Researcher: The binder covers a lysine-rich surface of helices and strands on an archaeal DUF5611 family protein.

The target: MKFDIKRGHGSSLEGDGLRKLMQDILGPVKEKDDGTLVTSFGATTQFEVKMLSKTVLSVVSESDKKASPEAMGESSKKYNKFMEAATGFNSKERTKRLKKKAKDGKL

The starting minibinder, our first template: QDFDDLDLEPIDSSLASQAVKKIESGDPEEFLKDIEEDIALLIFDSLMLFYNDFSEETKEYIIKWIVEEIPDQ

Here is the predicted structure of the unmutated complex.
């Protein structure tokens, strides 16, 4: 799924910025052949992130829907913290932007 | 707990787990119908972690819910 990055914020992710951010908030990071960064945390078994442009972050995740509430809570907490740090938008703003894209048929 | 701070505390984790279970059981309307907008936005954000693990029918319901059942400011 594609998420907006706040204008001017994308420079903080360039180079090793995105990798370091994932390591600091989520956990150990591996890199795929196409440059996609991959980690896992809580109930989230696969978390794939790639900066598509200075304003677009690609995020694809797989999570265990049968995980404990505690593991799901860890996933939600780390995801929210990471996504705000990476995009510059908090949970409400990210959701409002996704809602607008869905209304426009662009989700 | 003060939800105005929008922290992901144990309450948020419980709501996310309940939302996933209610959506999978086919009874999301009963769970979602009285949820305050600010809480609904947080639940939707948490559901995005699991979005690809849902069926296509469930994905369509989640999108319909955020678009149609939660008013704009």
């Amino acid at each position: 799924m594609k998420f907006d990055i706040k204008r001017g914020h994308g420079s903080s992710l360039e180079g090793d910025g995105l990798r370091k951010l994932m390591q600091d908030i989520l956990g150990p990071v591996k890199e795929k052949d196409d440059g996609t960064l991959v980690t896992s945390f809580g109930a989230t078994t696969q978390f794939e992130v790639k900066m598509l442009s200075k304003t677009v972050l690609s995020v694809v995740s797989e999570s265990d829907k049968k995980a404990s509430p505690e593991a799901m809570g860890e996933s939600s907490k780390k995801y929210n913290k990471f996504m705000e740090a990476a995009t510059g938008f908090n949970s409400k703003e990210r959701t409002k932007r996704l809602k607008k894209k869905a209304k426009d048929g662009k989700l | 707990q003060d939800f105005d701070d929008l922290d992901l505390e144990p309450i948020d984790s419980s709501l996310a787990s309940q939302a996933v279970k209610k959506i999978e059981s086919g009874d999301p309307e009963e769970f979602l119908k009285d949820i305050e907008e600010d809480i609904a936005l947080l639940i939707f954000d948490s559901l995005m972690l699991f979005y690809n693990d849902f069926s296509e029918e469930t994905k369509e319901y989640i999108i319909k819910w955020i678009v149609e059942e939660i008013p704009d400011q």

Modeller: All structures and binding effects here are computed predictions, not experimental findings.

Researcher: The binder's Leu8 has no steady contact, and its Phe44 rests against target Thr95 and Leu98. Are aspartate in place of Leu8 and asparagine in place of Phe44 tolerated?

Modeller: Yes, with predicted affinity about unchanged, so the template stays. Asp8 remains free, while Asn44 hydrogen-bonds to Thr95, perhaps offsetting the lost packing.

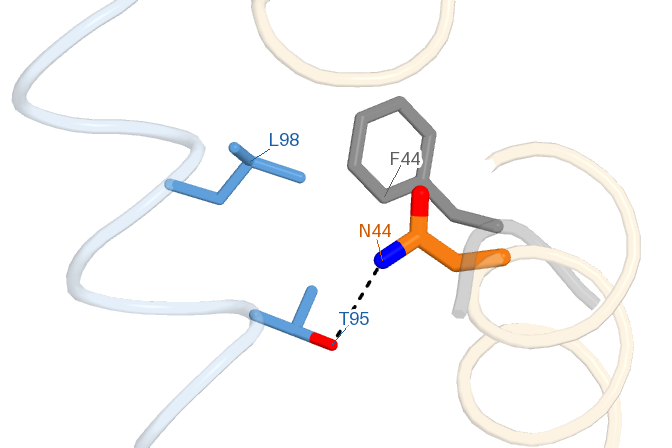
Asparagine in place of Phe44 near target Thr95 and Leu98, with the old side chain gray, the new orange and target residues blue. Throughout, dashed lines are the polar contacts of just the one model drawn; the discussion ignores those that don't recur across predictions.

Researcher: Binder Ser46 hydrogen-bonds to target Ser76, and binder Asp53 lies against target Glu62, Ser63 and Lys65. What is the impact of alanine in place of Ser46 and serine in place of Asp53?

Modeller: Negligible, by prediction, and neither is kept. Ala46 loses its contact, but Ser53 preserves the hydrogen bonds to Ser63 and Lys65, which apparently need no carboxylate.

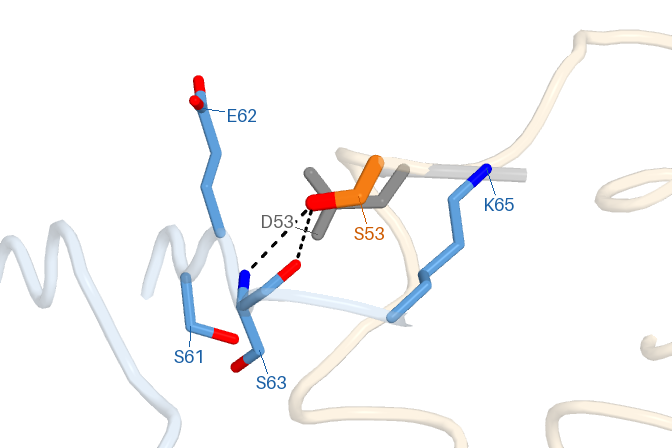
Serine in place of Asp53, with target Glu62, Ser63 and Lys65.

Researcher: Binder Ala16 only grazes target Ser76. Is predicted binding better with leucine in place of Ala16?

Modeller: Better, yes, and this becomes the template. Leu16 reaches target Met72, probably burying hydrophobic surface that alanine is too short to cover.

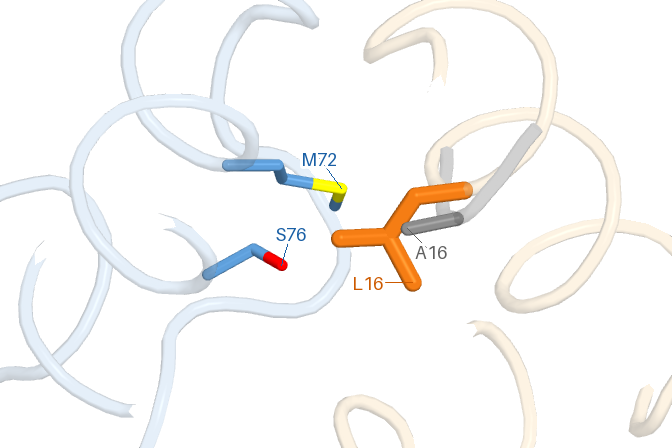
Leucine in place of Ala16, with target Met72 and Ser76.

Researcher: Binder Asp45 bonds with target Ser91 and Arg94, Asp53 with Ser63 and Lys65, and Val67 touches Ala102 and Lys103. Do tyrosine in place of Asp45, tyrosine in place of Asp53 and aspartate in place of Val67 improve the binder?

Modeller: It appears not; predicted binding is far worse, and all are dropped. No reliable arrangement emerges. A lost salt bridge, crowding by the rings or charge at a hydrophobic contact could each be responsible.

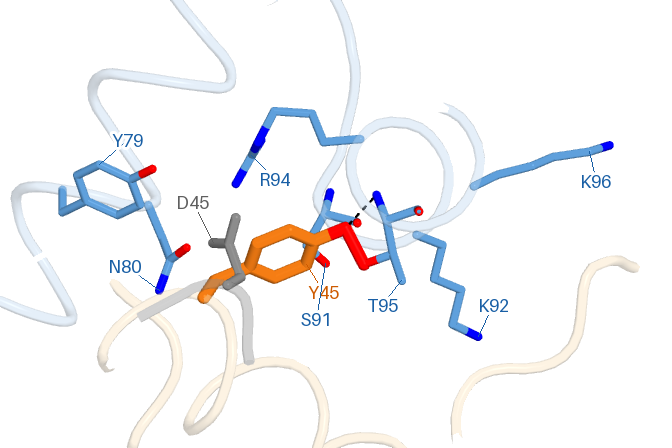
Tyrosine in place of Asp45, with target Tyr79, Ser91 and Arg94.

Researcher: Binder Pro10 brushes target Lys77, Ser13 touches Pro69, and Asp53 sits near the like-charged Glu62. Is affinity gained or lost with tyrosine in place of Pro10, glycine in place of Ser13 and serine in place of Asp53?

Modeller: The model predicts a gain, and all three enter the template. Tyr10 spreads over target Ser76, Lys77 and Asn80, and binder Ile11 gains a backbone hydrogen bond to Ser76. Gly13 makes little contact, while Ser53 removes a likely repulsion. No edit is isolated, though Ser53's earlier neutral trial hints that the others matter.

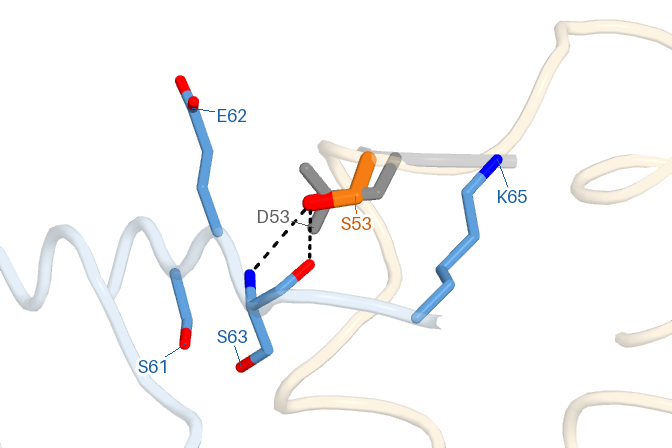
Serine in place of Asp53, beside target Ser61, Glu62, Ser63 and Lys65.

Researcher: Binder Glu9 hydrogen-bonds to target Asn80 near Glu84, Gly13 skims Pro69, and Asn52 bonds to Ser61's backbone. True or false: glutamine in place of Glu9, arginine in place of Gly13 and aspartate in place of Asn52 weaken predicted binding.

Modeller: False; it is roughly equal, and the template stands. Gln9 loses its bond, Arg13 meets target Pro69 and Glu70, and Asp52 retains the Ser61 bonds. Gains and losses may cancel.

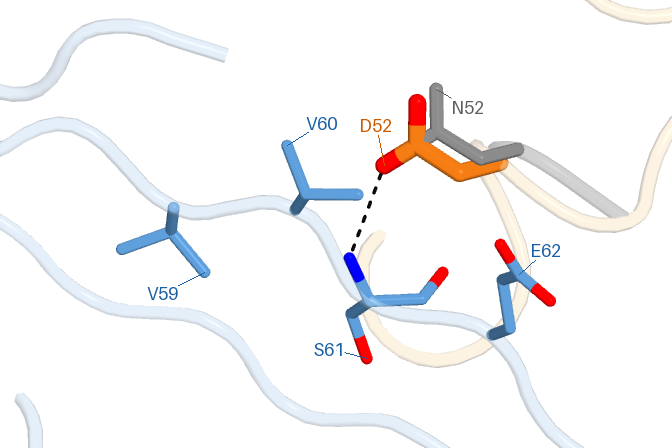
Aspartate in place of Asn52, with target Val60 and Ser61.

Researcher: Binder Leu16 contacts target Met72, and Leu42 scarcely reaches Ser91. Are isoleucine in place of Leu16 and valine in place of Leu42 tolerated?

Modeller: No, predicted affinity falls, and both are discarded. Ile16 still meets Met72, and Val42 touches target Ser91 and Lys92, but binder Ile11 loses its bond to Ser76. Both new side chains branch close to the backbone, which may suit these helices less well.

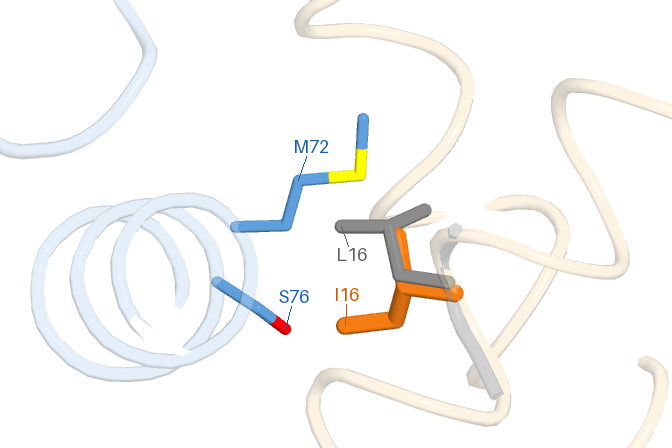
Isoleucine in place of Leu16, with target Met72 and Ser76.

Researcher: Binder Leu41 lies against target Lys92 and Thr95. How would you describe the impact of phenylalanine in place of Leu41, together with isoleucine in place of Leu16, at Met72?

Modeller: Negative, the model suggests, so neither is kept. Phe41 adds contact with target Lys96, but binder Asp45 loses its hydrogen bond to Ser91. Ile16, still on Met72, is shared with the previous trial and is therefore a suspect.

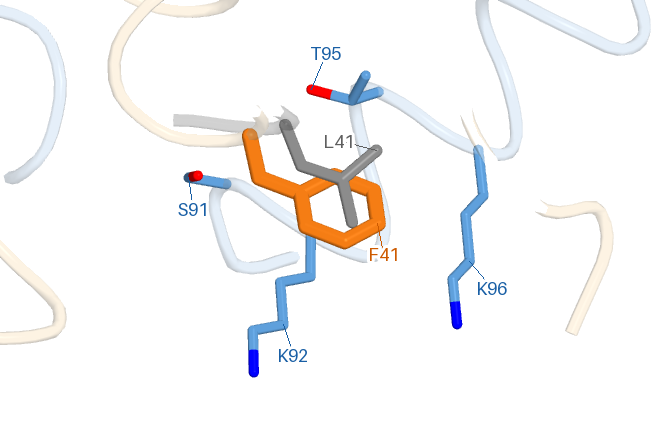
Phenylalanine in place of Leu41, with target Lys92, Thr95 and Lys96.

Researcher: Binder Ser17 also touches target Met72. Is predicted binding better with alanine in place of Ser17?

Modeller: Not better; about unchanged, and serine stays. Alanine makes the same contact, so the hydroxyl seems dispensable.

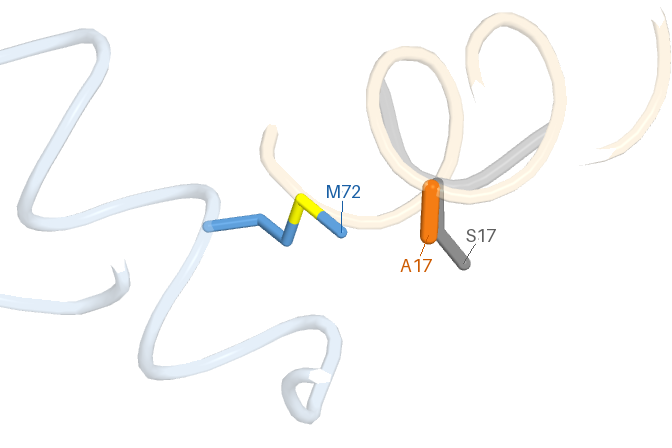
Alanine in place of Ser17, with target Met72.

Researcher: Binder Asp72 forms salt bridges with target Lys99 and Lys103. Is the binder improved by tyrosine in place of Asp72, plus valine in place of Leu16, against target Met72?

Modeller: It appears not; predicted binding worsens, and the template holds. Val16 keeps its contact, while Tyr72 leans on Lys99 without either salt bridge. Lost charge pairing and poorer fit at position 16 are both plausible causes.

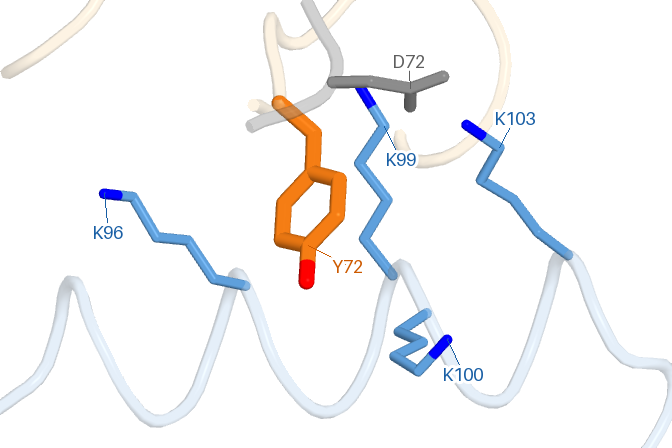
Tyrosine in place of Asp72, with target Lys99 and Lys103.

Researcher: Binder Phe54 lies along target Lys65. Does serine in place of Phe54 gain or lose predicted affinity?

Modeller: It loses affinity in the model, so phenylalanine stays. Serine hardly reaches Lys65, and binder Asn52 loses a hydrogen bond to target Ser61. The ring probably covers the lysine's hydrocarbon stem and steadies its neighbours.

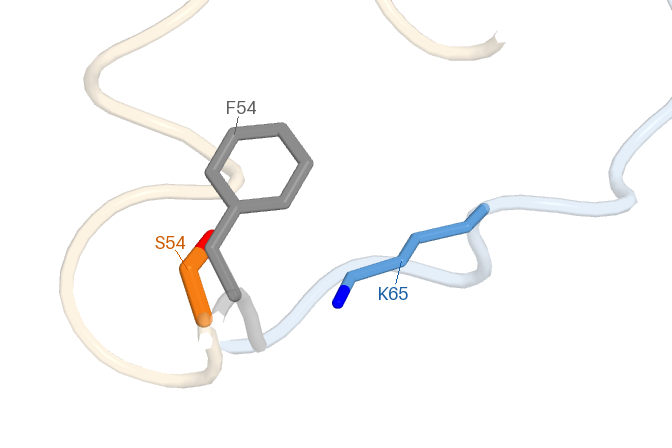
Serine in place of Phe54, with target Lys65.

Researcher: Binder Leu41 contacts target Lys92 and Thr95, and Ile66 contacts Thr95 and Lys99. True or false: lysine in place of Leu41 and leucine in place of Ile66 weaken predicted binding.

Modeller: False; it is predicted to tighten, and both join the template. Leu66 settles against target Leu98 and Lys99, possibly a better hydrophobic fit. Lys41 touches Lys92, which offers no obvious explanation, and neither edit is tested alone.

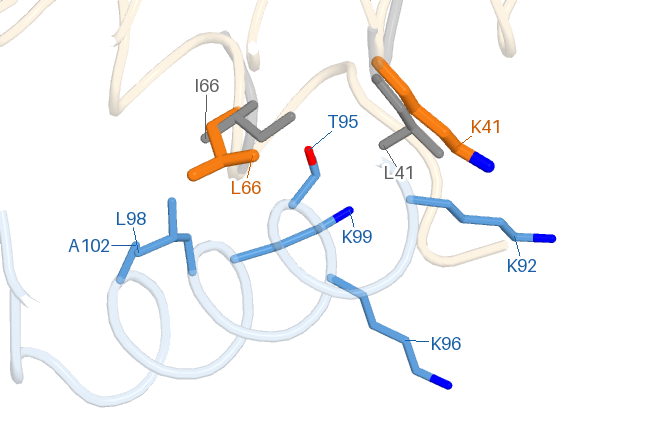
Lysine in place of Leu41 and leucine in place of Ile66, with target Lys92, Thr95, Leu98 and Lys99.

Researcher: Binder Phe50 nestles among target Ser63, Asp64, Lys65 and Met72, while Val67 touches Ala102. Are lysine in place of Phe50 and glutamate in place of Val67 tolerated?

Modeller: No, predicted affinity drops sharply, and both are rejected. The model finds no convincing placement. Each edit puts charge at a hydrophobic contact, so either could be responsible.

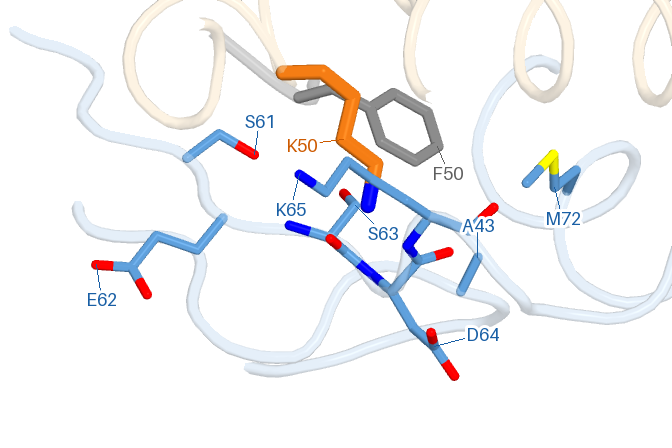
Lysine in place of Phe50, overlaid on the template's pose, with target Ser63, Asp64, Lys65 and Met72.

Researcher: Binder Ser14 lightly touches target Pro69, and Val20 rests on Lys65. What is the impact of glutamate in place of Ser14 and glutamine in place of Val20?

Modeller: Positive, by prediction, and both are carried forward. Glu14 lies against Pro69, while Gln20 hydrogen-bonds to Lys65's backbone and reaches target Met72. Longer reach probably helps, though the credit cannot be divided.

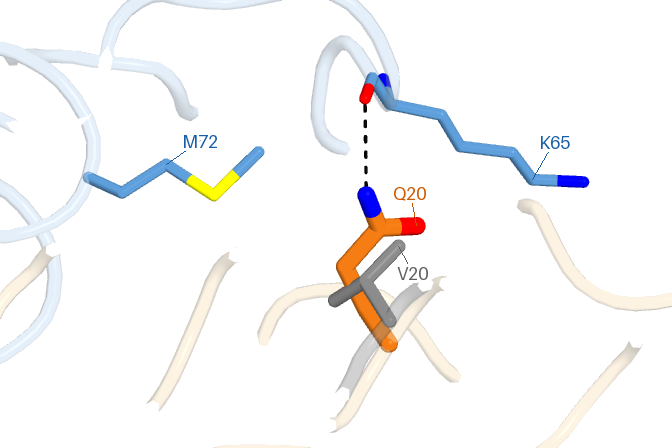
Glutamine in place of Val20, with target Lys65 and Met72.

Researcher: Binder Asp38 forms a salt bridge with target Lys92, and Phe50 contacts Ser63, Lys65 and Met72. Is predicted binding better with glutamine in place of Asp38 and lysine in place of Phe50?

Modeller: No, it is far worse, with no dependable pose, and the template stays. Lys50 has now accompanied both such collapses, suggesting that the ring is an anchor, although its partner edits may contribute.

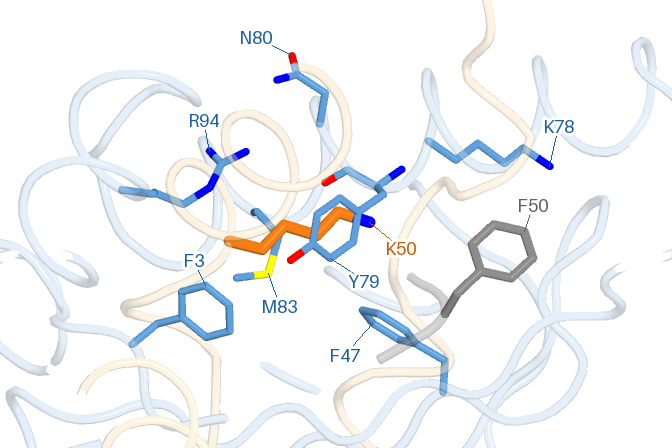
Lysine in place of Phe50, overlaid on the template's pose, with target Phe3, Phe47 and Tyr79.

Researcher: Binder Asp72 pairs with target Lys99 and Lys103. Is the binder improved by serine in place of Asp72?

Modeller: It appears not; predicted binding worsens, so aspartate stays. Serine hydrogen-bonds to Lys103 but forms no salt bridge. As with tyrosine here, the missing negative charge is a likely cause.

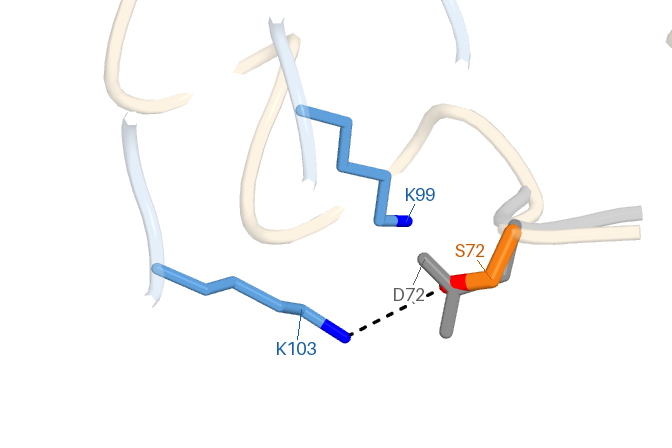
Serine in place of Asp72, with target Lys99 and Lys103.

Researcher: Which design is best overall?

Modeller: The current template, predicted to bind far better than the start. It carries Tyr10, Gly13, Glu14, Leu16, Gln20, Lys41, Ser53 and Leu66.

Its sequence: QDFDDLDLEYIDGELLSQAQKKIESGDPEEFLKDIEEDIAKLIFDSLMLFYNSFSEETKEYIIKWLVEEIPDQ

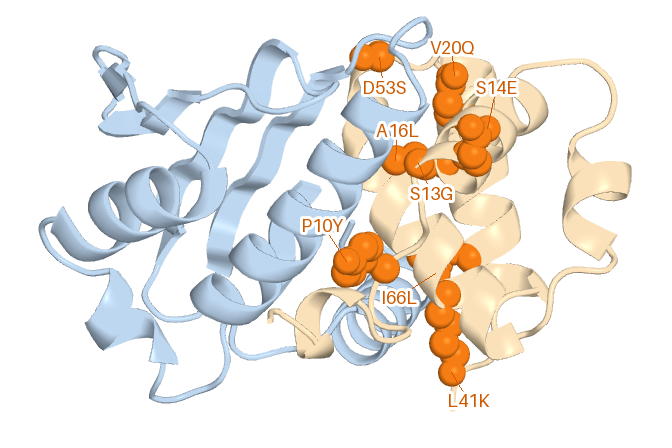
The final complex, with the target pale blue, the binder pale orange and changed side chains as orange spheres.

Researcher: What does this target want from a binder?

Modeller: The predictions favor hydrophobic cover for target Met72 and Lys65, from the binder's Leu16, Phe50 and Phe54, and an acid at binder position 72 between the target's lysines. Binder Asp45 and Val67 look worth preserving, though they change only in combined edits. Tyr10, Gln20 and Leu66 add contacts, also without isolated proof, while serine suffices at 53 and alanine is tolerated at 17.

The predictions argue against lysine at binder position 50, serine at 54 and a neutral residue at 72. Less certainly, they disfavor isoleucine or valine at 16 and acids at 67.